The target is a YokE-like PH domain-containing protein from Bacillota.

Target sequence: MTFYEQMVPLLSNLLEIGETLKAPIYGTLLQKKRNYTFGYLGLSENAILVSLLQGDSKKLKGTNRIPFSSIQKTKVRKSLFPLQYILQIYLTDGDMIKFRISKKVYGFATQEENLDIFLNKMKTYT

Starting minibinder sequence: ESEDDRRQREAYDRFLAALEEAGKKPGMEELLEKIHPAFLRLVMDAEEDAKDNEFSPEVVERLLSKMIEAVRFLQSQ

The predicted pose of the binder on its target:
Amino acid sequence: MTFYEQMVPLLSNLLEIGETLKAPIYGTLLQKKRNYTFGYLGLSENAILVSLLQGDSKKLKGTNRIPFSSIQKTKVRKSLFPLQYILQIYLTDGDMIKFRISKKVYGFATQEENLDIFLNKMKTYT
Amino acid sequence: ESEDDRRQREAYDRFLAALEEAGKKPGMEELLEKIHPAFLRLVMDAEEDAKDNEFSPEVVERLLSKMIEAVRFLQSQ
């Protein structure tokens, strides 16, 4: 089973009735200094979908659904090292969620294309 | 794109190409799927250290070169 095959089912479980999954990507949740959680991100018509993995495995650790209506603003910047982006999502409740996403990853031929779609959607909330 | 940025991008592309080539050997996929996240952890740690002015782009390039050597060694087994 390819890594992409795992990604779509795990993200699709977070869809609400009438929604479709768009732009699935592999990325990293940045929490505290040196606290990194790998996972999948995707878009629906109404939300960012997040499935977090246990360690470097394909096992689900947890999920999150971030409605677009809860987003105050986003910031997208290139990381210090090339081919990677930092996405910061500022929520209306004052919380901030931070992801690091490589433009290219092993095993995900569509990562770059999907990341472009994902980041273009995020930039509409600036 | 700066010369340092271009060199780092090309080094990363060589690393990914090494993983793709090693993945042609049956039974390597699970191992290679773990090697890529390990590299990402090293890069994220390095970027955190760079905020403290303790790290340079040359260290990332050396890490990539060492990981390519490790992948080629595993491929040759």

All structures here are computed, and the effects on binding are predictions drawn from them, untested by experiment.

The first design carries P37R, in binder helix 2, and is a far better predicted binder than the starting sequence. Pro37 rests against target Phe38 and Asp56. Arg37 keeps both neighbors, reaches target Phe3 and Tyr26, and engages Asp56 through a salt bridge and a hydrogen bond to its backbone. A long side chain with a positive tip appears well suited to this aromatic patch with an acidic edge. Although binder Glu33 loses its salt bridge to target Lys58, this becomes the best design so far, and Arg37 is carried forward.

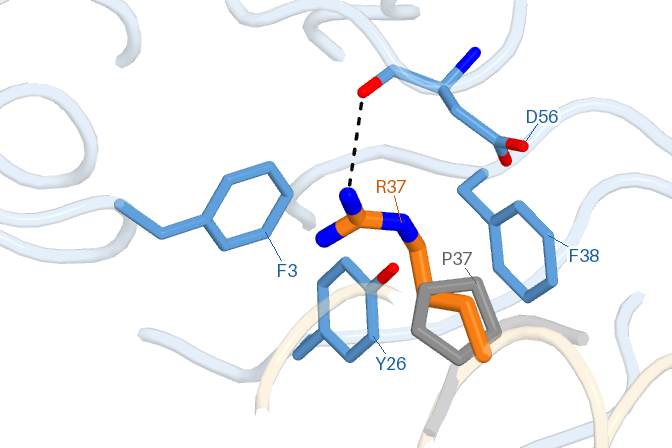
P37R with target Phe3, Tyr26, Phe38 and Asp56; in the close-ups, the old side chain is gray, the new one orange and the target's residues blue. Only one of the repeated predictions is pictured each time, with dashes for its possible hydrogen bonds; the text counts only contacts that most of the models share.

With L32P in helix 2, the next design is a much poorer predicted binder than the best design so far. Both leucine and proline touch target Tyr106, but binder Asp5, Gln8 and Glu29 lose contacts elsewhere. Proline has no backbone amide hydrogen to donate and may distort the helix here. Leu32 stays.

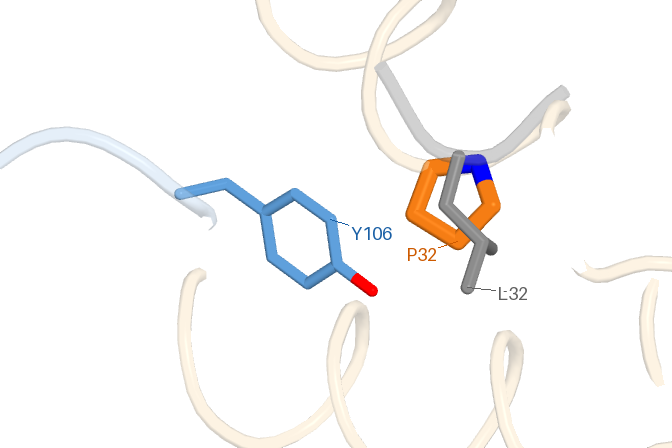
L32P beside target Tyr106.

Combining D45M and E47W, both in helix 2, gives a far poorer predicted binder. Binder Asp45 forms a salt bridge with target Arg34 and a hydrogen bond with target Tyr36, whereas methionine only lies against the tyrosine. Tryptophan at 47 still touches target Leu80 and Arg100, but gives up the glutamate's salt bridge to Arg100 and its hydrogen bond to the Leu80 backbone. Removing two acids that face arginines is a likely cause, though their shares cannot be separated. Neither mutation is kept.

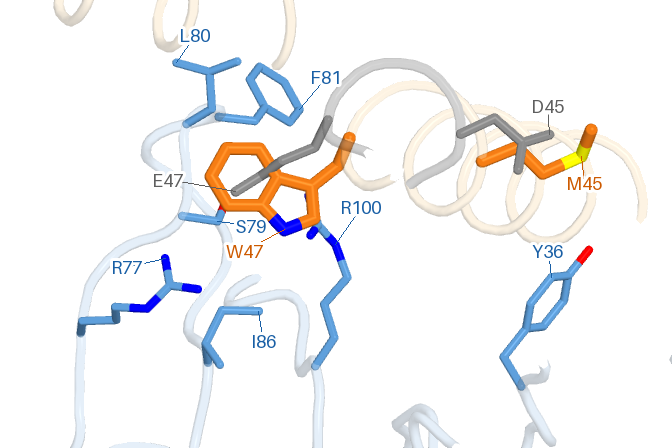
E47W and D45M with target residues including Tyr36, Ser79, Leu80, Phe81 and Arg100.

The Q8K design, mutated in helix 1, is a poorer predicted binder and is set aside. Binder Gln8 lies against target Phe81 and Pro82, while lysine retains only Pro82. New hydrogen bonds from binder Tyr12, Glu47 and Glu48 accompany the loss of other contacts. A charged side chain may be a poor match for this nonpolar stretch of target loop.

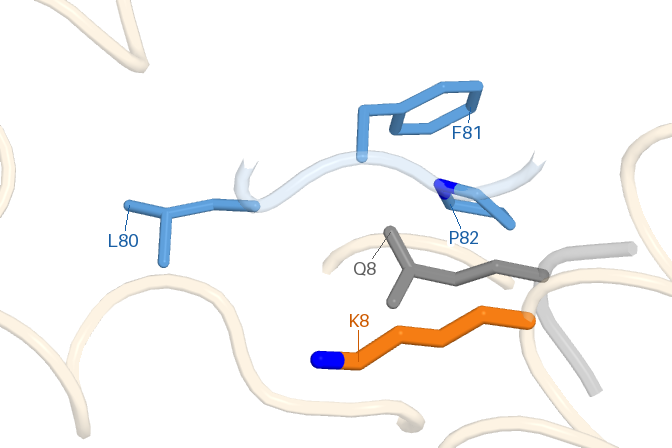
Q8K near target Leu80, Phe81 and Pro82.

H36F, in helix 2, yields a predicted binder comparable to the best design so far. Histidine and phenylalanine both sit against target Val105 and Tyr106, suggesting that either flat ring can fill this space. The only added contact is between binder Glu29 and target Met1, and the design is not adopted.

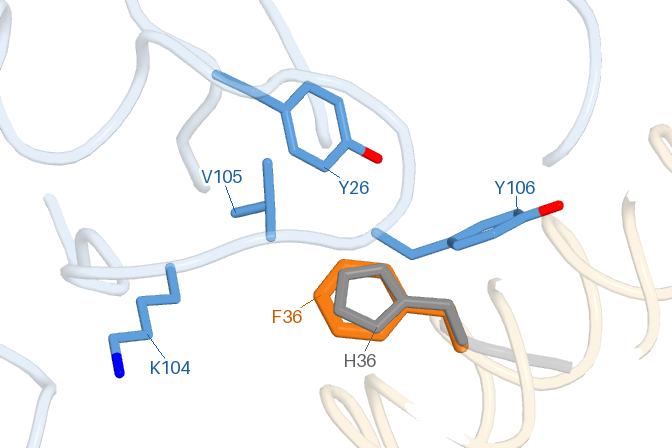
H36F with target Tyr26, Lys104, Val105 and Tyr106.

A design pairing Q8L with H36F is a better predicted binder. Leu8 touches target Phe81 and Pro82, as the glutamine does, but offers them a wholly nonpolar side chain. Phe36 again lies against target Val105 and Tyr106. Binder Arg9 gains contact with target Pro82, and binder Leu64 with target Phe81. Because H36F alone makes little difference, the gain probably comes from Q8L, although the leucine is not tested without Phe36. Both mutations join Arg37 in what is now the best design so far.

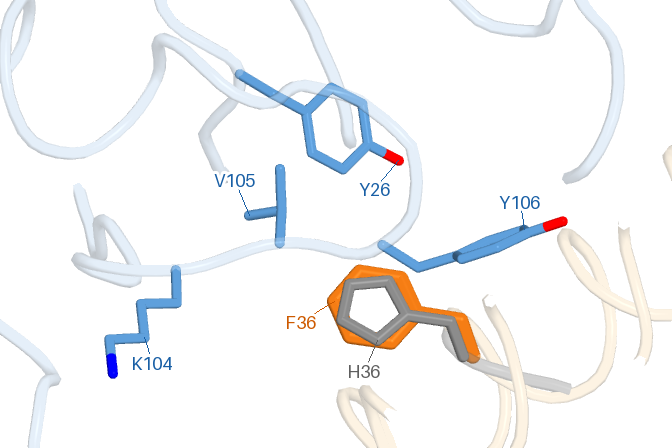
H36F, from the design that also carries Q8L, with target Tyr26, Lys104, Val105 and Tyr106.

Introduced into this background, L32P produces a much poorer predicted binder. Position 32 still touches target Tyr106, but binder Leu8 and Tyr12 lose target Phe81, and binder Arg9 loses target Pro82. As before, the losses lie away from the mutation, consistent with proline altering how the helices sit on the target. Leucine is retained.

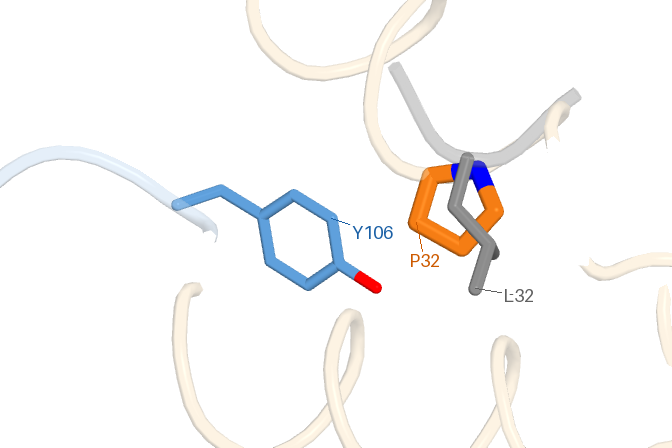
L32P next to target Tyr106.

F39M in helix 2, together with E54K in the following loop, makes a poorer predicted binder. Binder Phe39 contacts target Phe81, and methionine does not maintain that contact. Position 54 has no lasting contact with the target as either glutamate or lysine. The missing aromatic pairing is the more visible explanation, but the charge reversal could also contribute. Both mutations are dropped.

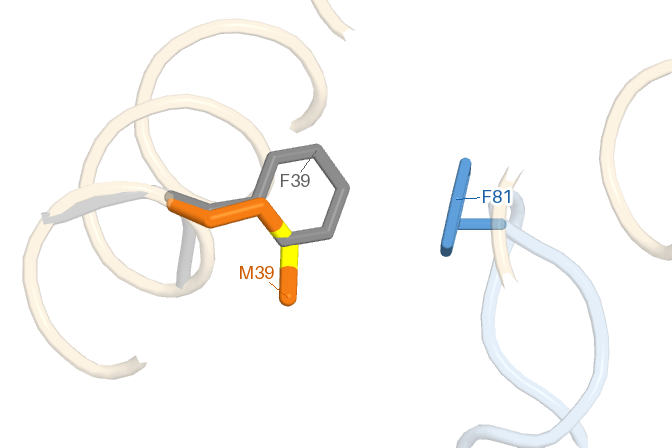
F39M beside target Phe81.

The design with R62K, in helix 3, is about as good a predicted binder as the best design so far. Neither side chain engages the target, and the positive charge is preserved. Arg62 remains.

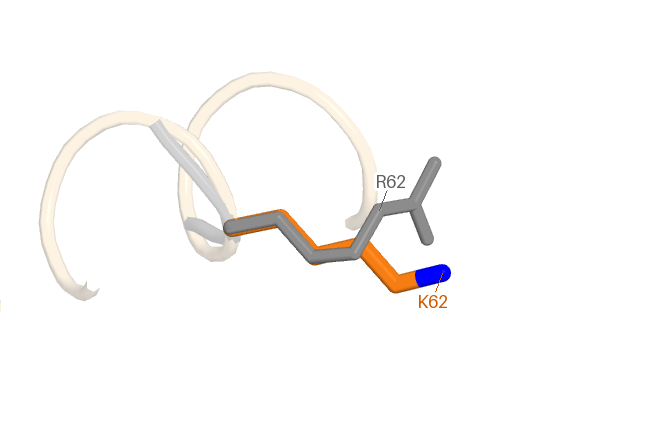
R62K, with no target residue close enough to be drawn.

E58A, also in helix 3, leaves predicted binding essentially unchanged. This binder position is off the interface before and after, so removing its charge costs no target contact. The mutation is not carried forward.

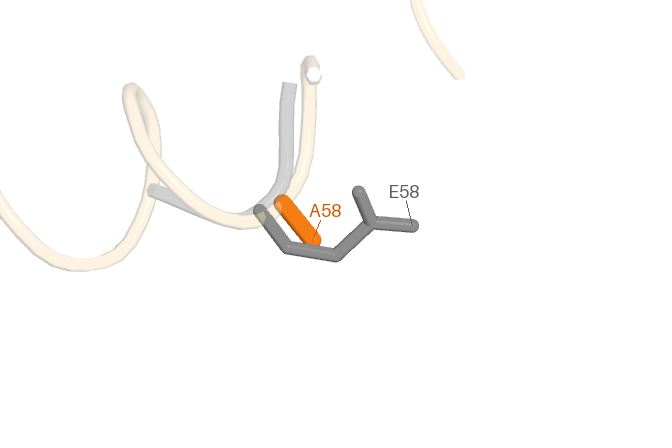
E58A, which has no target residue near enough to show.

With R72A, farther along helix 3, the design is again a similar predicted binder. Neither arginine nor alanine holds a contact with the target, and alanine is generally well accommodated in helices. The best design so far stands.

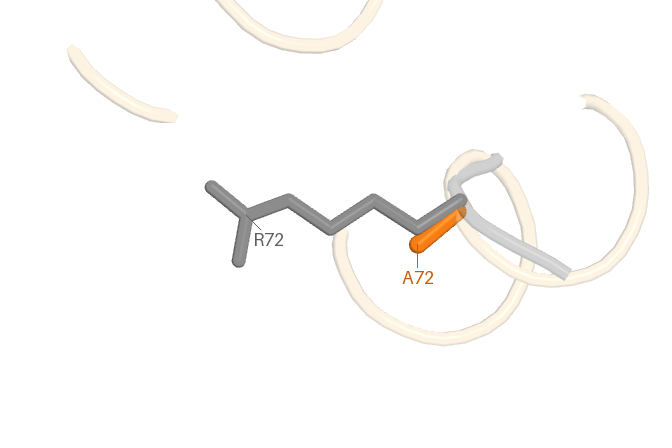
R72A, too far from the target for any of its residues to be drawn.

M44D in helix 2 and F55L in the loop together give a far poorer predicted binder. Binder Met44 spreads across target Thr28, Tyr36, Phe38 and Arg100 on the strands. Aspartate keeps Tyr36 and forms a salt bridge with Arg100, but no longer reaches Thr28 or Phe38. Leu55 preserves the phenylalanine's contact with target Leu80 and adds Phe81, while binder helix 1 loses contacts with target Phe81 and Pro82. The new salt bridge may not repay the cost of placing a short, charged group on a largely nonpolar patch, though F55L could share responsibility. Neither is retained.

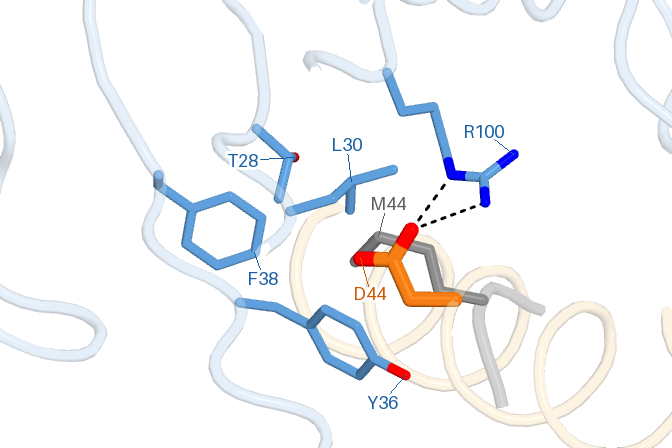
M44D with target Thr28, Leu30, Tyr36, Phe38 and Arg100.

The design carrying L16R in helix 1 and E47H in helix 2 is a poorer predicted binder. Binder Leu16 lies against target Lys104 and Tyr106; arginine loses the tyrosine and brings a positive charge close to the lysine. His47 merely touches target Arg100, without the glutamate's salt bridge or its hydrogen bonds to target Ser79 and the Phe81 backbone. The binder also shifts on the target, and its Leu8 and Arg9 lose target Pro82. Charge repulsion and the lost polar bonds are both plausible causes, and the pair is discarded.

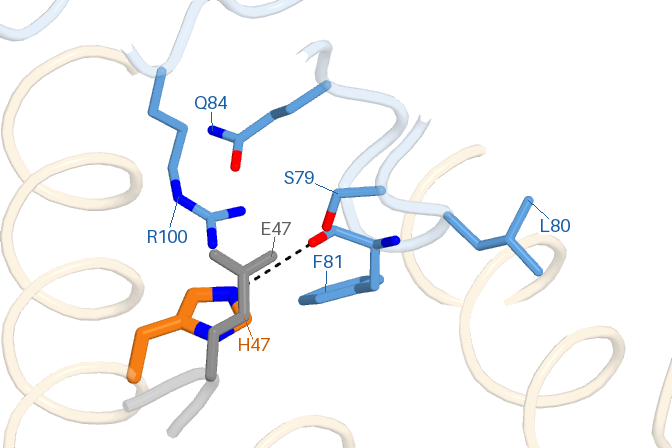
E47H with target Ser79, Leu80, Phe81, Gln84 and Arg100.

L19A with G23R, both in helix 1, results in a much poorer predicted binder. Ala19 still touches target Tyr106, as leucine does, and Arg23 lies against the same tyrosine, which glycine only grazes. Elsewhere, binder Glu29 gains a hydrogen bond to Tyr106, and binder Arg37 loses its salt bridge to target Asp56. The local contacts do not explain so large a drop, and neither mutation is tested alone. Leu19 and Gly23 stay.

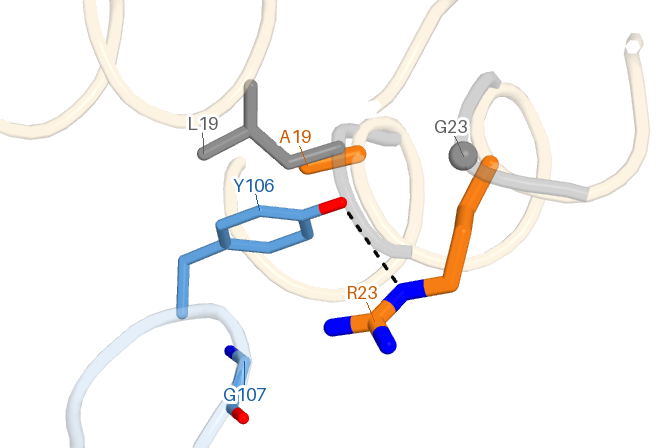
G23R and L19A near target Tyr106 and Gly107.

A design with F36R in helix 2 and F55V in the loop is a far poorer predicted binder. Arg36 keeps target Val105, but exchanges the phenylalanine's packing against Tyr106 for a hydrogen bond to that residue's backbone. Val55 loses target Leu80 and only brushes Phe81, and helix 1 again gives up contacts with target Phe81 and Pro82. Since histidine and phenylalanine perform alike at 36, a ring may be what that site needs, but the smaller residue at 55 could matter as much. Both phenylalanines are kept.

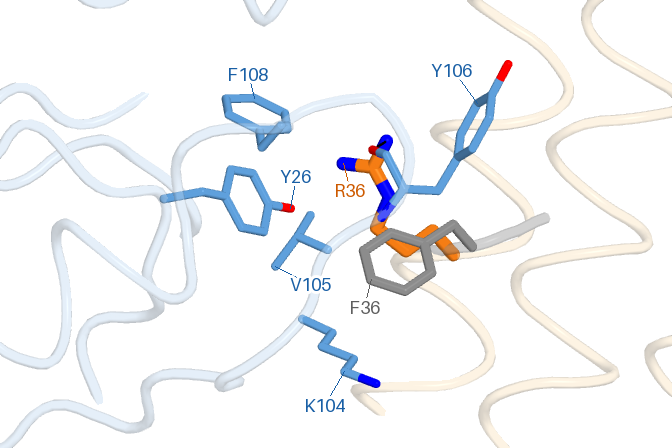
F36R with target Tyr26, Lys104, Val105, Tyr106 and Phe108.

The helix 2 mutations E33R and E47I make a poorer predicted binder and are not adopted. Arg33 remains against target Phe3 and Tyr106, but lacks the glutamate's hydrogen bond to the Phe3 backbone. Ile47 touches only target Leu80, losing the Arg100 salt bridge and the hydrogen bonds to Ser79 and Phe81. Tryptophan, histidine and isoleucine at 47 all occur in poorer predicted binders, which points to a role for the carboxylate, although each comes with a second mutation.

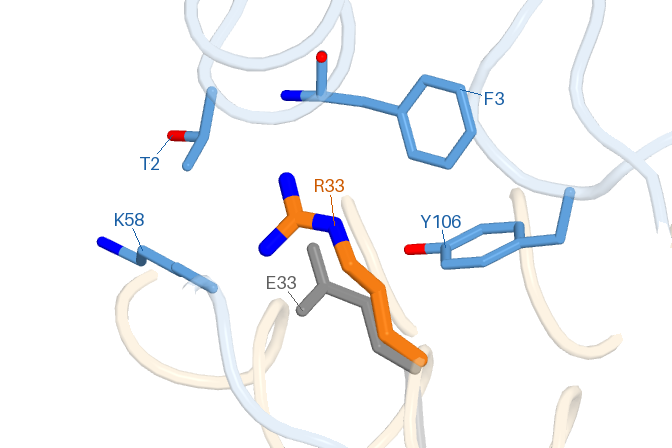
E33R with target Thr2, Phe3, Lys58 and Tyr106.

When R37H is combined with A50G, both in helix 2, the design is a much poorer predicted binder. His37 contacts target Phe3 and Phe38 and forms a hydrogen bond with Tyr26, but makes neither of the arginine's bonds to Asp56. Gly50 loses the alanine's faint contact with target Leu80 and may loosen the helix. Binder helix 1 also sheds contacts with target Phe81 and Pro82. The result agrees with the benefit seen for P37R, though the glycine's part is unresolved. Arg37 and Ala50 remain.

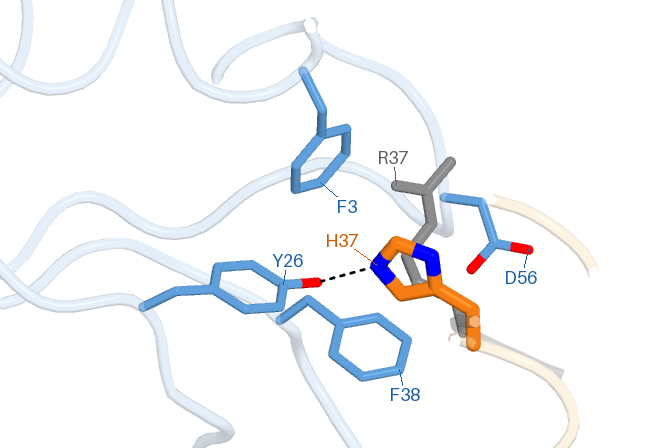
R37H with target Phe3, Tyr26, Phe38 and Asp56.

Q75E, near the end of helix 3, gives a predicted binder on a par with the best design so far. Neither residue has a persistent target contact, so the added negative charge finds no partner there. Gln75 is retained.

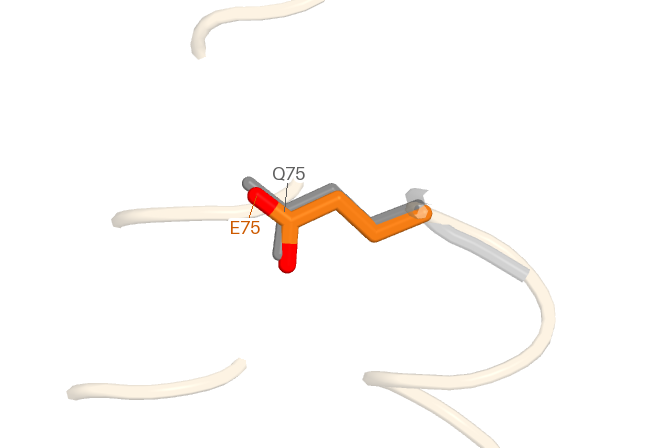
Q75E, with no target residue in range to be drawn.

The E20N design, mutated in helix 1, is neither a better nor a poorer predicted binder to any clear degree. Asparagine keeps the glutamate's contact with target Tyr106 but loses its hydrogen bond to the backbone of target Gly107. That bond therefore appears dispensable. The mutation is not carried forward.

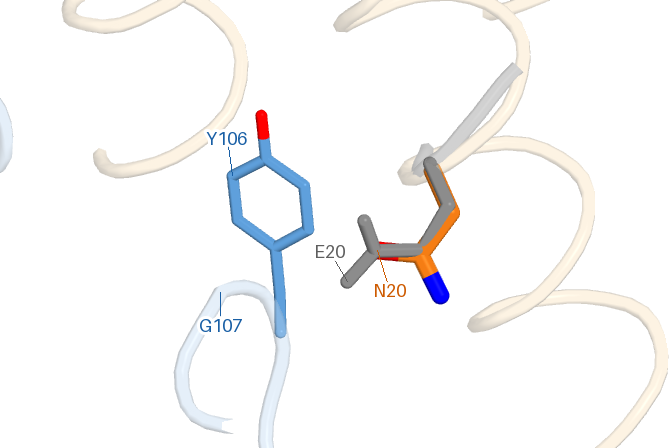
E20N beside target Tyr106 and Gly107.

The best design overall carries Q8L, H36F and P37R. It is a far better predicted binder than the starting sequence, and its interface is modeled with confidence.

Final sequence: ESEDDRRLREAYDRFLAALEEAGKKPGMEELLEKIFRAFLRLVMDAEEDAKDNEFSPEVVERLLSKMIEAVRFLQSQ

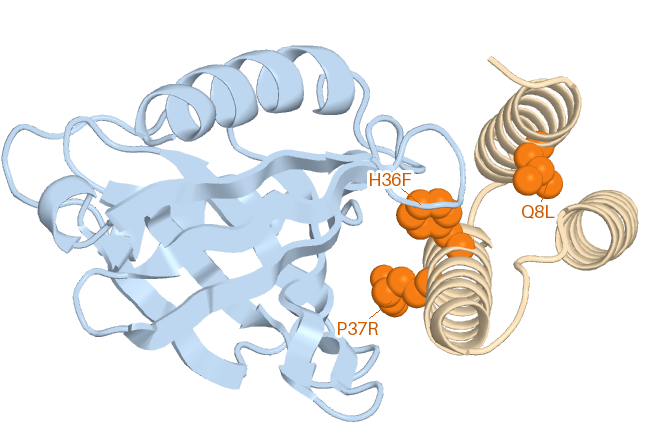
The final complex, with the target in pale blue, the binder in pale orange and the side chains that differ from the start as orange spheres.

The predictions favor a binder that lays helix 2 across the target's strands and covers the neighboring loops with nonpolar side chains. The clearest preference is for arginine at binder position 37, where it lies along target Phe3 and Phe38 and pairs with Asp56. The target loop from Leu80 to Leu83 is met by binder Leu8, Tyr12, Phe39, Val43 and Phe55, with leucine favored over lysine, and probably over glutamine, at 8. Around target Val105 and Tyr106, the modeled interface uses binder Leu16, Leu19, Leu32 and a ring at 36, either histidine or phenylalanine.

Evidence from paired mutations, which is less certain, favors a long nonpolar residue at binder position 44, over target Thr28, Tyr36 and Phe38. It also favors acids at binder positions 45 and 47, facing target Arg34 and Arg100. Binder positions 58, 62, 72 and 75 tolerate the substitutions tried, as does position 20 at the edge of the interface.

The predictions argue against proline at binder position 32 and lysine at 8. More tentatively, they disfavor a positive charge next to target Lys104, removal of the acids that face the target's arginines, arginine at binder position 36, and the combination of Ala19 with Arg23. A new salt bridge or hydrogen bond does not ensure better predicted binding, particularly when it comes at the expense of nonpolar contact.